# Interface mutations in a nanobody against SpoVG

The bacterial putative septation protein SpoVG presents a mixed chemical problem. Its strands expose aromatic and aliphatic side chains among acidic and basic ones, with polar loops and a helix alongside. A binder has to cover the nonpolar surface while accommodating charges of both signs.

Target sequence: MKVTDVRIRKVTDEGKMKAIVSVTFDDEFVVHDIKIIEGQNGLFIAMPSRKMADGEFRDIAHPINSETRSRIQEAIFKEYEKSISEE

Starting nanobody (VHH), 120 residues: ELQLVESGGGLVQAGGSLTVSCAASGRTIGIVAMGWSRQAPGKERELVAGIFSEGSTEYADTVKGRFTISRDNAKNTLYLQMNSLKPEDTAMYYCAAVVQRGGLEFTEYWGQGTQVTVSG

Folding the sequences together gives this model.
Amino acid sequence: MKVTDVRIRKVTDEGKMKAIVSVTFDDEFVVHDIKIIEGQNGLFIAMPSRKMADGEFRDIAHPINSETRSRIQEAIFKEYEKSISEE
Amino acid sequence: ELQLVESGGGLVQAGGSLTVSCAASGRTIGIVAMGWSRQAPGKERELVAGIFSEGSTEYADTVKGRFTISRDNAKNTLYLQMNSLKPEDTAMYYCAAVVQRGGLEFTEYWGQGTQVTVSG
């Protein structure tokens, strides 16, 4: 499964969330509402999630192995860096 | 409030192994990721390993194949198994957790750290 498109909408408020991202896989399937979050050790990726009745948040779309998570994360960060360097 | 307490640090010979632990207590609802970072004297803190709520992991290139992150949800404890230790692994090791409090609201919690010193 390959990442074939990444769309980034930057958020300009002062919160920890820096962008909302859509990722297309194999030109066939898209996942919306992926978030770029600024942590103390740099940026990380949060998958789309839903609040459950018990108060926990559960990802509604997510990678199931570390290789896939790394592939998605690298593709997102590569596109994010391009989006901020176009200035 | 979520509290994180690291333990298991110490002095170890190069080539040796060590496991550090991070006990989570207090409010643990909403934890979406946990991880280990380290800081050597005079250097910036760096991510070592992370584990996400669905179980996938990530590692810094410098520790891949030598370190393993794991989590015991029944004990609310995060582990880092460190094998084939090198002097350059000497650092203060910090546990961290990311808690989602809303659709757009995320908070980071950090422990106080545990020192790992690799001699040799």

All structures and outcomes here are computed predictions, not measurements. Numbering is sequential along each chain and follows no antibody scheme. Each design is made from, and compared with, the current lead, which is initially the starting nanobody.

## G102I

Binder G102, in the CDR3 loop, only grazes target F57. Modelled with the target, the G102I variant appears to be a weaker binder, and the starting design remains the lead. The variant cannot be placed reliably, so a poor fit for the large nonpolar side chain is only a conjecture.

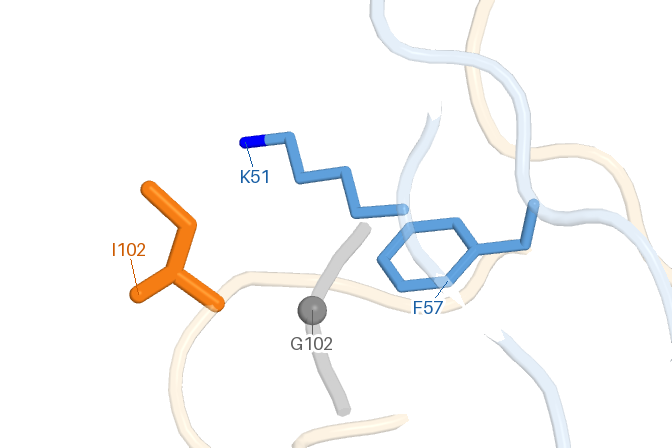
G102I near target K51 and F57, with the old side chain in gray, the new one in orange and target residues in blue. Only one of the repeated predictions is pictured each time, with dashes for its possible hydrogen bonds; only those that persist from model to model count as bonds in the text.

## T28D and S56A

Binder T28 in CDR1 brushes target E56, while binder S56 in CDR2 hydrogen-bonds to target R69. With T28D and S56A, predicted binding holds about level, and neither is kept. D28 has no stable partner, and A56 rests against target N65. Binder G30 loses its backbone hydrogen bond to target E56, which instead meets binder R27 and I31, so gains may offset losses.

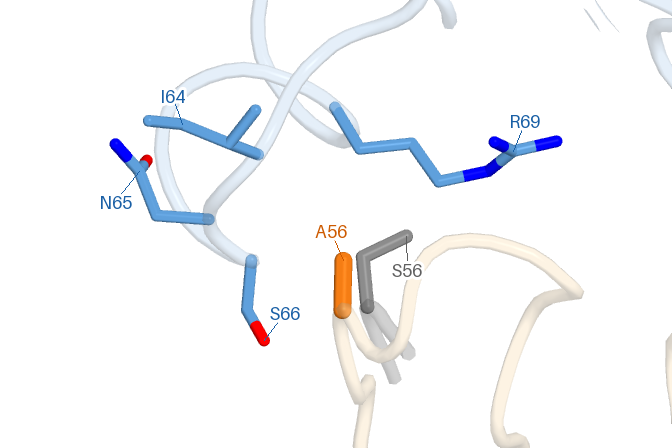
S56A beside target I64, N65, S66 and R69.

## E54D and G102T

Binder E54 in CDR2 lies against target H62 and forms a salt bridge with target R69, while binder G102 skims target F57. Together, E54D and G102T improve predicted binding, and the design becomes the current lead.

Both new residues keep these contacts, although binder D54 sits near the like charge of target D59. Binder S53 gains a hydrogen bond to that aspartate, and binder L104 leaves target K35. The new bond may help, but neither mutation can be credited alone.

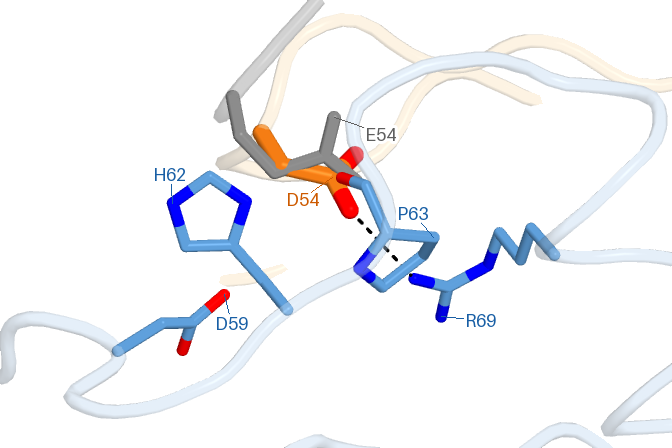
E54D among target D59, H62, P63 and R69.

## Q100R

Binder Q100 in CDR3 hydrogen-bonds to target S49 and lies against target F57. Q100R seems to hurt modelled binding and is dropped. No dependable structure emerges, but a long, charged arginine may be a poor substitute for the neutral amide at this spot.

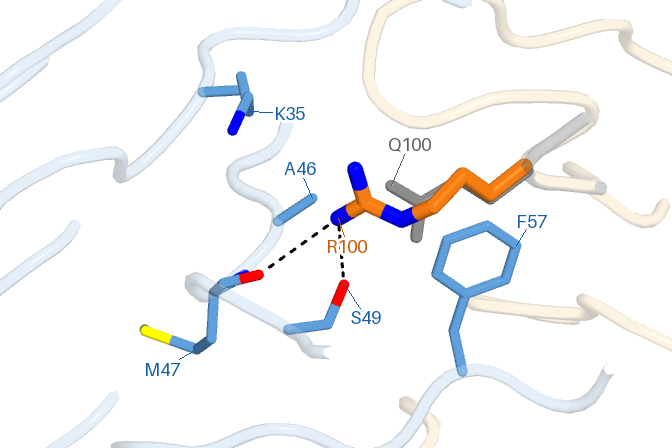
Q100R with target K35, S49 and F57.

## S53R

Binder S53 in CDR2 hydrogen-bonds to target D59. The S53R design outperforms the current lead in predicted binding and replaces it. R53 forms a salt bridge with target D59 and lies against target F57, while binder F106 gains contact with target M17. Arginine probably suits this position because it can pair with a carboxylate and cover a neighbouring aromatic ring at once.

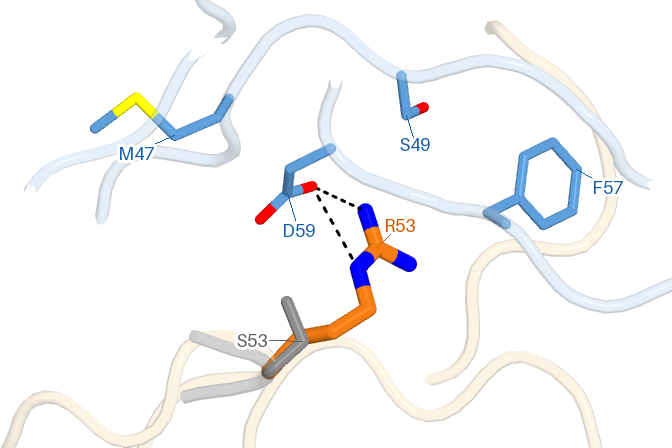
S53R with target M47, S49, F57 and D59.

## D54W

Binder D54 touches target H62 and pairs with target R69, close to target D59. In the modelled complex, the D54W variant is a far weaker binder, and it is set aside.

The tryptophan spreads over target M47, D59, H62 and P63 and hydrogen-bonds to the P63 backbone. Binder E58 takes over the pairing with target R69, but binder A33 and L47 lose their packing, and binder T57 loses a hydrogen bond to target S66. The added surface apparently cannot make up for the missing acid and the disruption elsewhere.

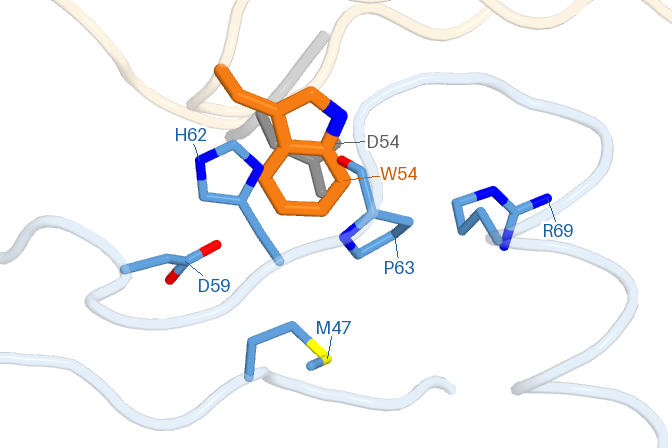
D54W among target M47, D59, H62, P63 and R69.

## I29V and G30V

In CDR1, binder I29 rests on target G55 and E56, and the backbone of binder G30 hydrogen-bonds to that glutamate. With I29V and G30V, predicted binding worsens, so the lead stands. V29 has no lasting contact, and V30 trades the hydrogen bond for packing against target E56 and F57. Either the shorter side chain at 29 or the more restricted backbone at 30 could be responsible.

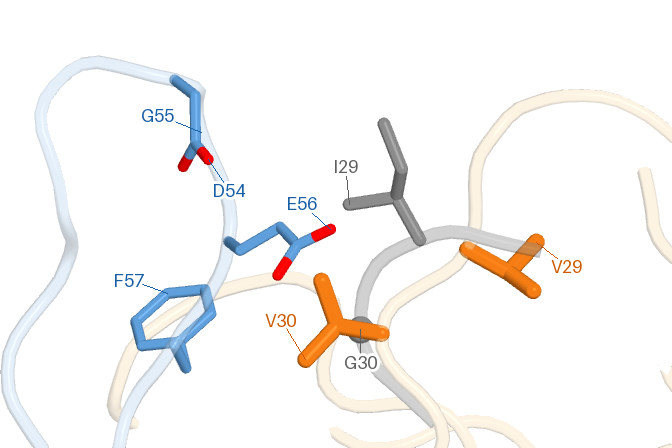
I29V and G30V beside target G55, E56 and F57.

## I29Y and F52D

Binder I29 contacts target G55 and E56, while binder F52 in CDR2 lies against target F44 and R69. Combining I29Y with F52D severely impairs predicted binding, and both are discarded. The modelled complex is too uncertain to assign contacts. Putting a carboxylate where a ring covered target F44 is plausibly costly, though the bulkier Y29 may contribute.

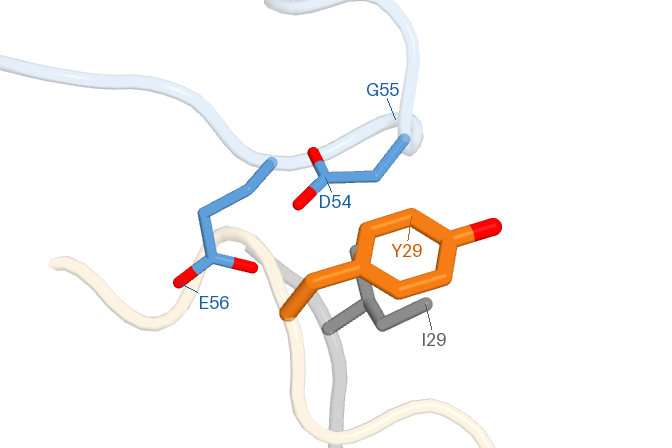
I29Y beside target D54, G55 and E56.

## Q100Y and E108Q

Binder Q100 engages target S49 and F57. Binder E108, also in CDR3, pairs with target K16, touches target G39 and Q40, and hydrogen-bonds to the Q40 backbone. Q100Y with E108Q seems to hurt computed binding greatly and is not retained.

Y100 still touches target F57, and Q108 keeps the backbone bond, but the links to target S49 and K16 disappear. Binder A33 and F106 also lose packing contacts. The missing polar interactions are a likely cause, although their shares cannot be separated.

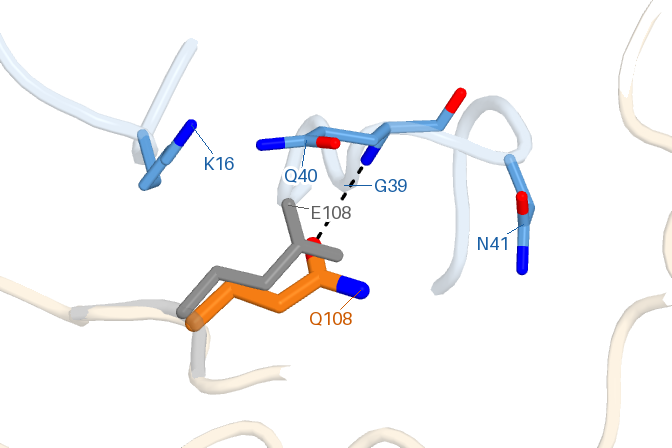
E108Q with target K16, G39, Q40 and N41.

## D54E

Binder D54 contacts target H62 and R69, and D54E restores the starting glutamate. This design surpasses the current lead in predicted binding and is carried forward. E54 keeps the salt bridge, remains near target D59 and now reaches target P63, so the extra methylene probably improves packing. The earlier gain from E54D with G102T may therefore have come from the threonine, though binder R53 has since changed the surroundings.

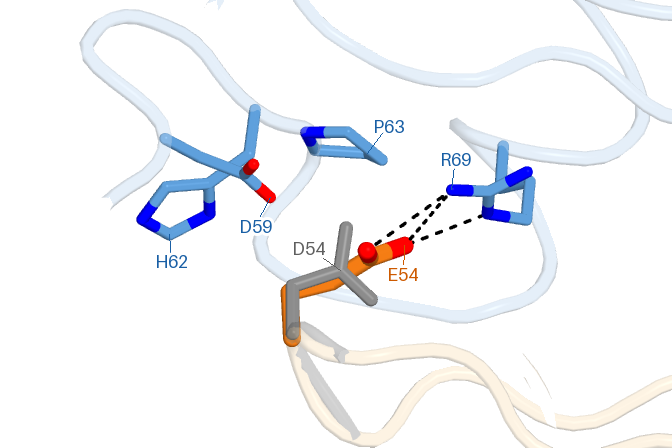
D54E among target D59, H62, P63 and R69.

## G30K and S56Q

Binder G30 bonds through its backbone to target E56, and binder S56 now rests against target S66 and R69. The G30K and S56Q variant is modelled as a much weaker binder and is rejected.

K30 loses the backbone bond and approaches the like charge of target K51. Q56 adds contacts with target P63 and N65, including a hydrogen bond to the P63 backbone, while binder E54 loses both that proline and its salt bridge to target R69. Repulsion at 30 and crowding at 56 are both plausible causes.

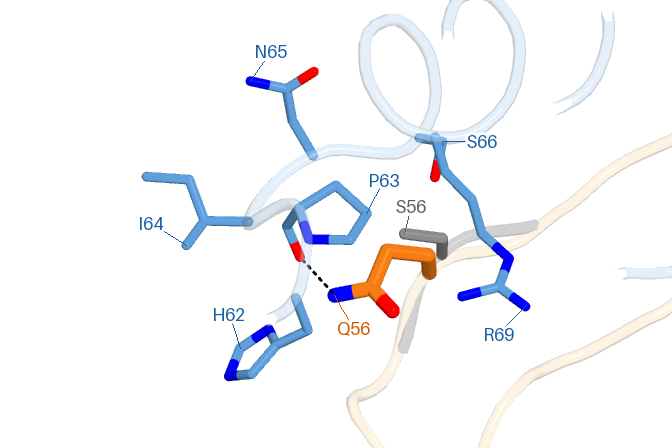
S56Q beside target P63, N65, S66 and R69.

## V32A

Binder V32 in CDR1 sits against target F44. With V32A, expected binding is about unchanged, and the lead keeps its valine. A32 makes no consistent contact, and binder R53 and F106 lose their packing against target F57 and M17, respectively. The valine may be dispensable because binder A33, F52 and V98 also cover target F44.

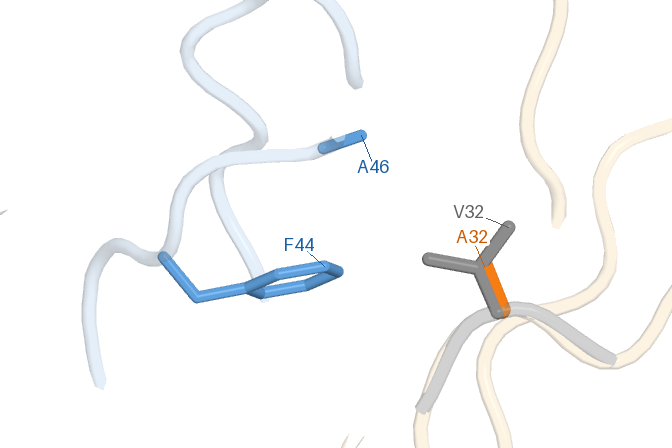
V32A near target F44 and A46.

## A33S and R53K

Binder A33 in CDR1 touches target F44, while binder R53 spans target F57 and D59. A33S with R53K strongly impairs predicted binding, and neither is adopted.

S33 makes no stable contact, and binder F52 also leaves target F44. K53 keeps the salt bridge but exchanges packing against target F57 for a bond to its backbone. Target E56 shifts from binder I29 and G30 to R27 and I31. Poorer coverage of the target's aromatic rings could explain the loss, with neither mutation isolated.

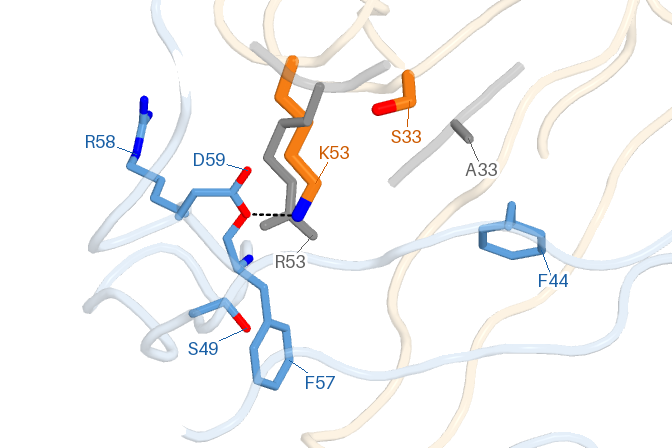
A33S and R53K with target F44, F57 and D59.

## M34E

Binder M34 in CDR1 has no persistent contact with the target. M34E seems neutral for predicted binding, and the lead is unchanged. The glutamate likewise finds no partner, which suggests that the position lies outside the interface. This does not establish that the nanobody fold would tolerate the charge.

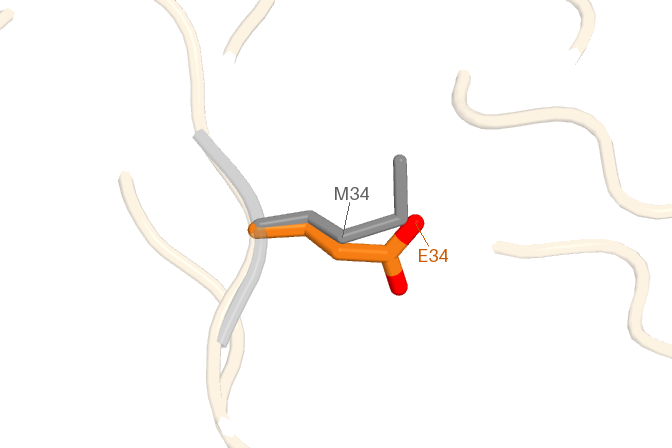
M34E, with no target residue close enough to be drawn.

## V98W

Binder V98 in CDR3 lies against target F44. The V98W design falls far behind the current lead in predicted binding and is dropped. W98 still touches target F44, but binder A33 no longer does, and target E56 again switches from binder I29 and G30 to R27 and I31. The indole is probably too large for this cluster and displaces CDR1.

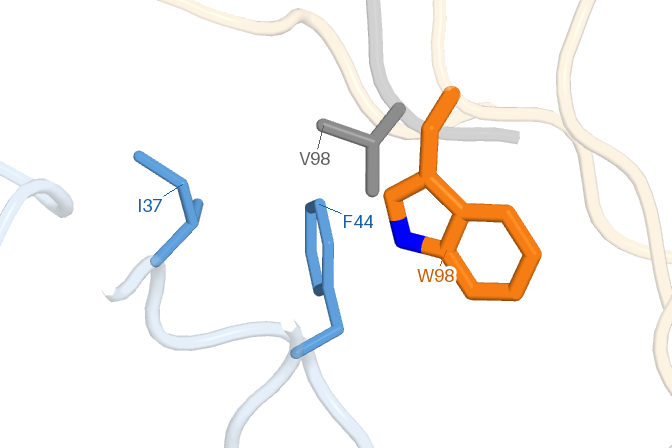
V98W beside target I37 and F44.

## E54D and E108D

Binder E54 pairs with target R69 and touches target H62 and P63, while binder E108 engages target K16, G39 and Q40. Shortening both through E54D and E108D gives a weaker predicted binder, so the glutamates stay. The salt bridges survive, but binder D54 loses target P63, and binder D108 packs against target Q40 in place of G39. Reach appears to matter as well as charge, although the effect of E108D alone is unknown.

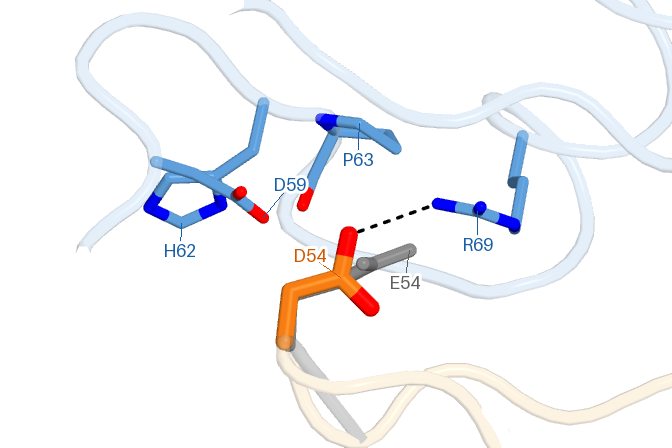
E54D beside target D59, H62, P63 and R69.

## T28V and G103R

Binder T28 has no regular contact in the current lead, and binder G103 in CDR3 only skims target K35 and F57. With T28V and G103R, predicted binding improves, and both are kept. R103 forms a salt bridge with target D33, V28 grazes target E56, and binder W110 loses its hydrogen bond to target Q40. The new charge pair is a plausible explanation, but neither mutation is tested alone.

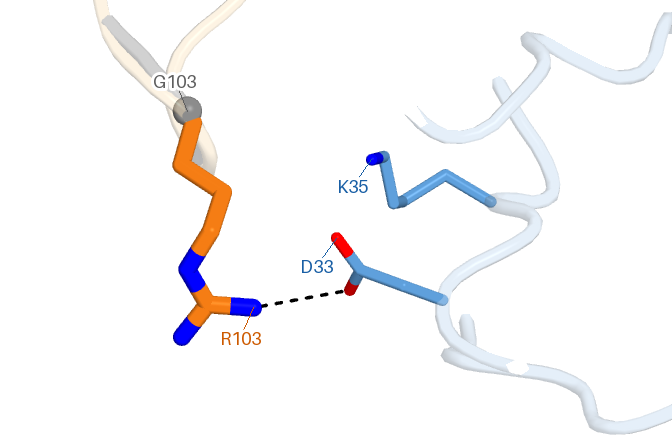
G103R near target D33 and K35.

## The design with T28V, S53R, G102T and G103R

The best design overall carries these four mutations. It is predicted to bind far better than the starting nanobody, and its interface is modelled with confidence.

Final sequence: ELQLVESGGGLVQAGGSLTVSCAASGRVIGIVAMGWSRQAPGKERELVAGIFREGSTEYADTVKGRFTISRDNAKNTLYLQMNSLKPEDTAMYYCAAVVQRTRLEFTEYWGQGTQVTVSG

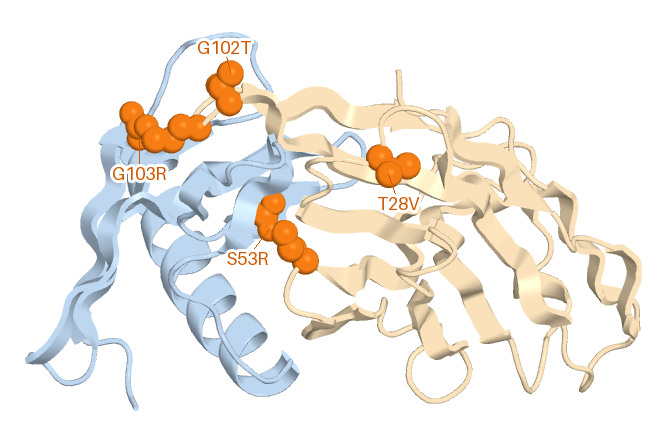
The whole final complex, with the target in pale blue, the binder in pale orange and side chains that differ from the start as orange spheres.

## What the predictions favor against SpoVG

The predictions favor a closely fitted nonpolar cluster around target F44, formed by a small A33, an aromatic F52 and a compact V98 on the binder, with V32 less important. Binder L104 and F106 together cover target M17, I37 and A46, and framework residues meet target Q40 and N41, though none of these binder positions is varied.

Around this cluster, the favored binder sets long charged side chains against opposite charges: R53 with target D59, E54 with target R69, R103 with target D33 and E108 with target K16. Single mutations support the arginine at 53 and the glutamate at 54, both of which add packing to their salt bridges. Evidence at 103 and 108 comes only from paired mutations. The best design also keeps Q100 against target S49 and F57, and I29 and G30 against target E56.

The predictions disfavor tryptophan at binder position 54 or 98, arginine at 100 and isoleucine at 102. Less directly, they argue against replacing binder G30, making binder positions 33 or 52 polar, or removing the charge at 108. Added contacts appear to be a poor trade when they disturb the packing around target F44 or the charge pairs that surround it.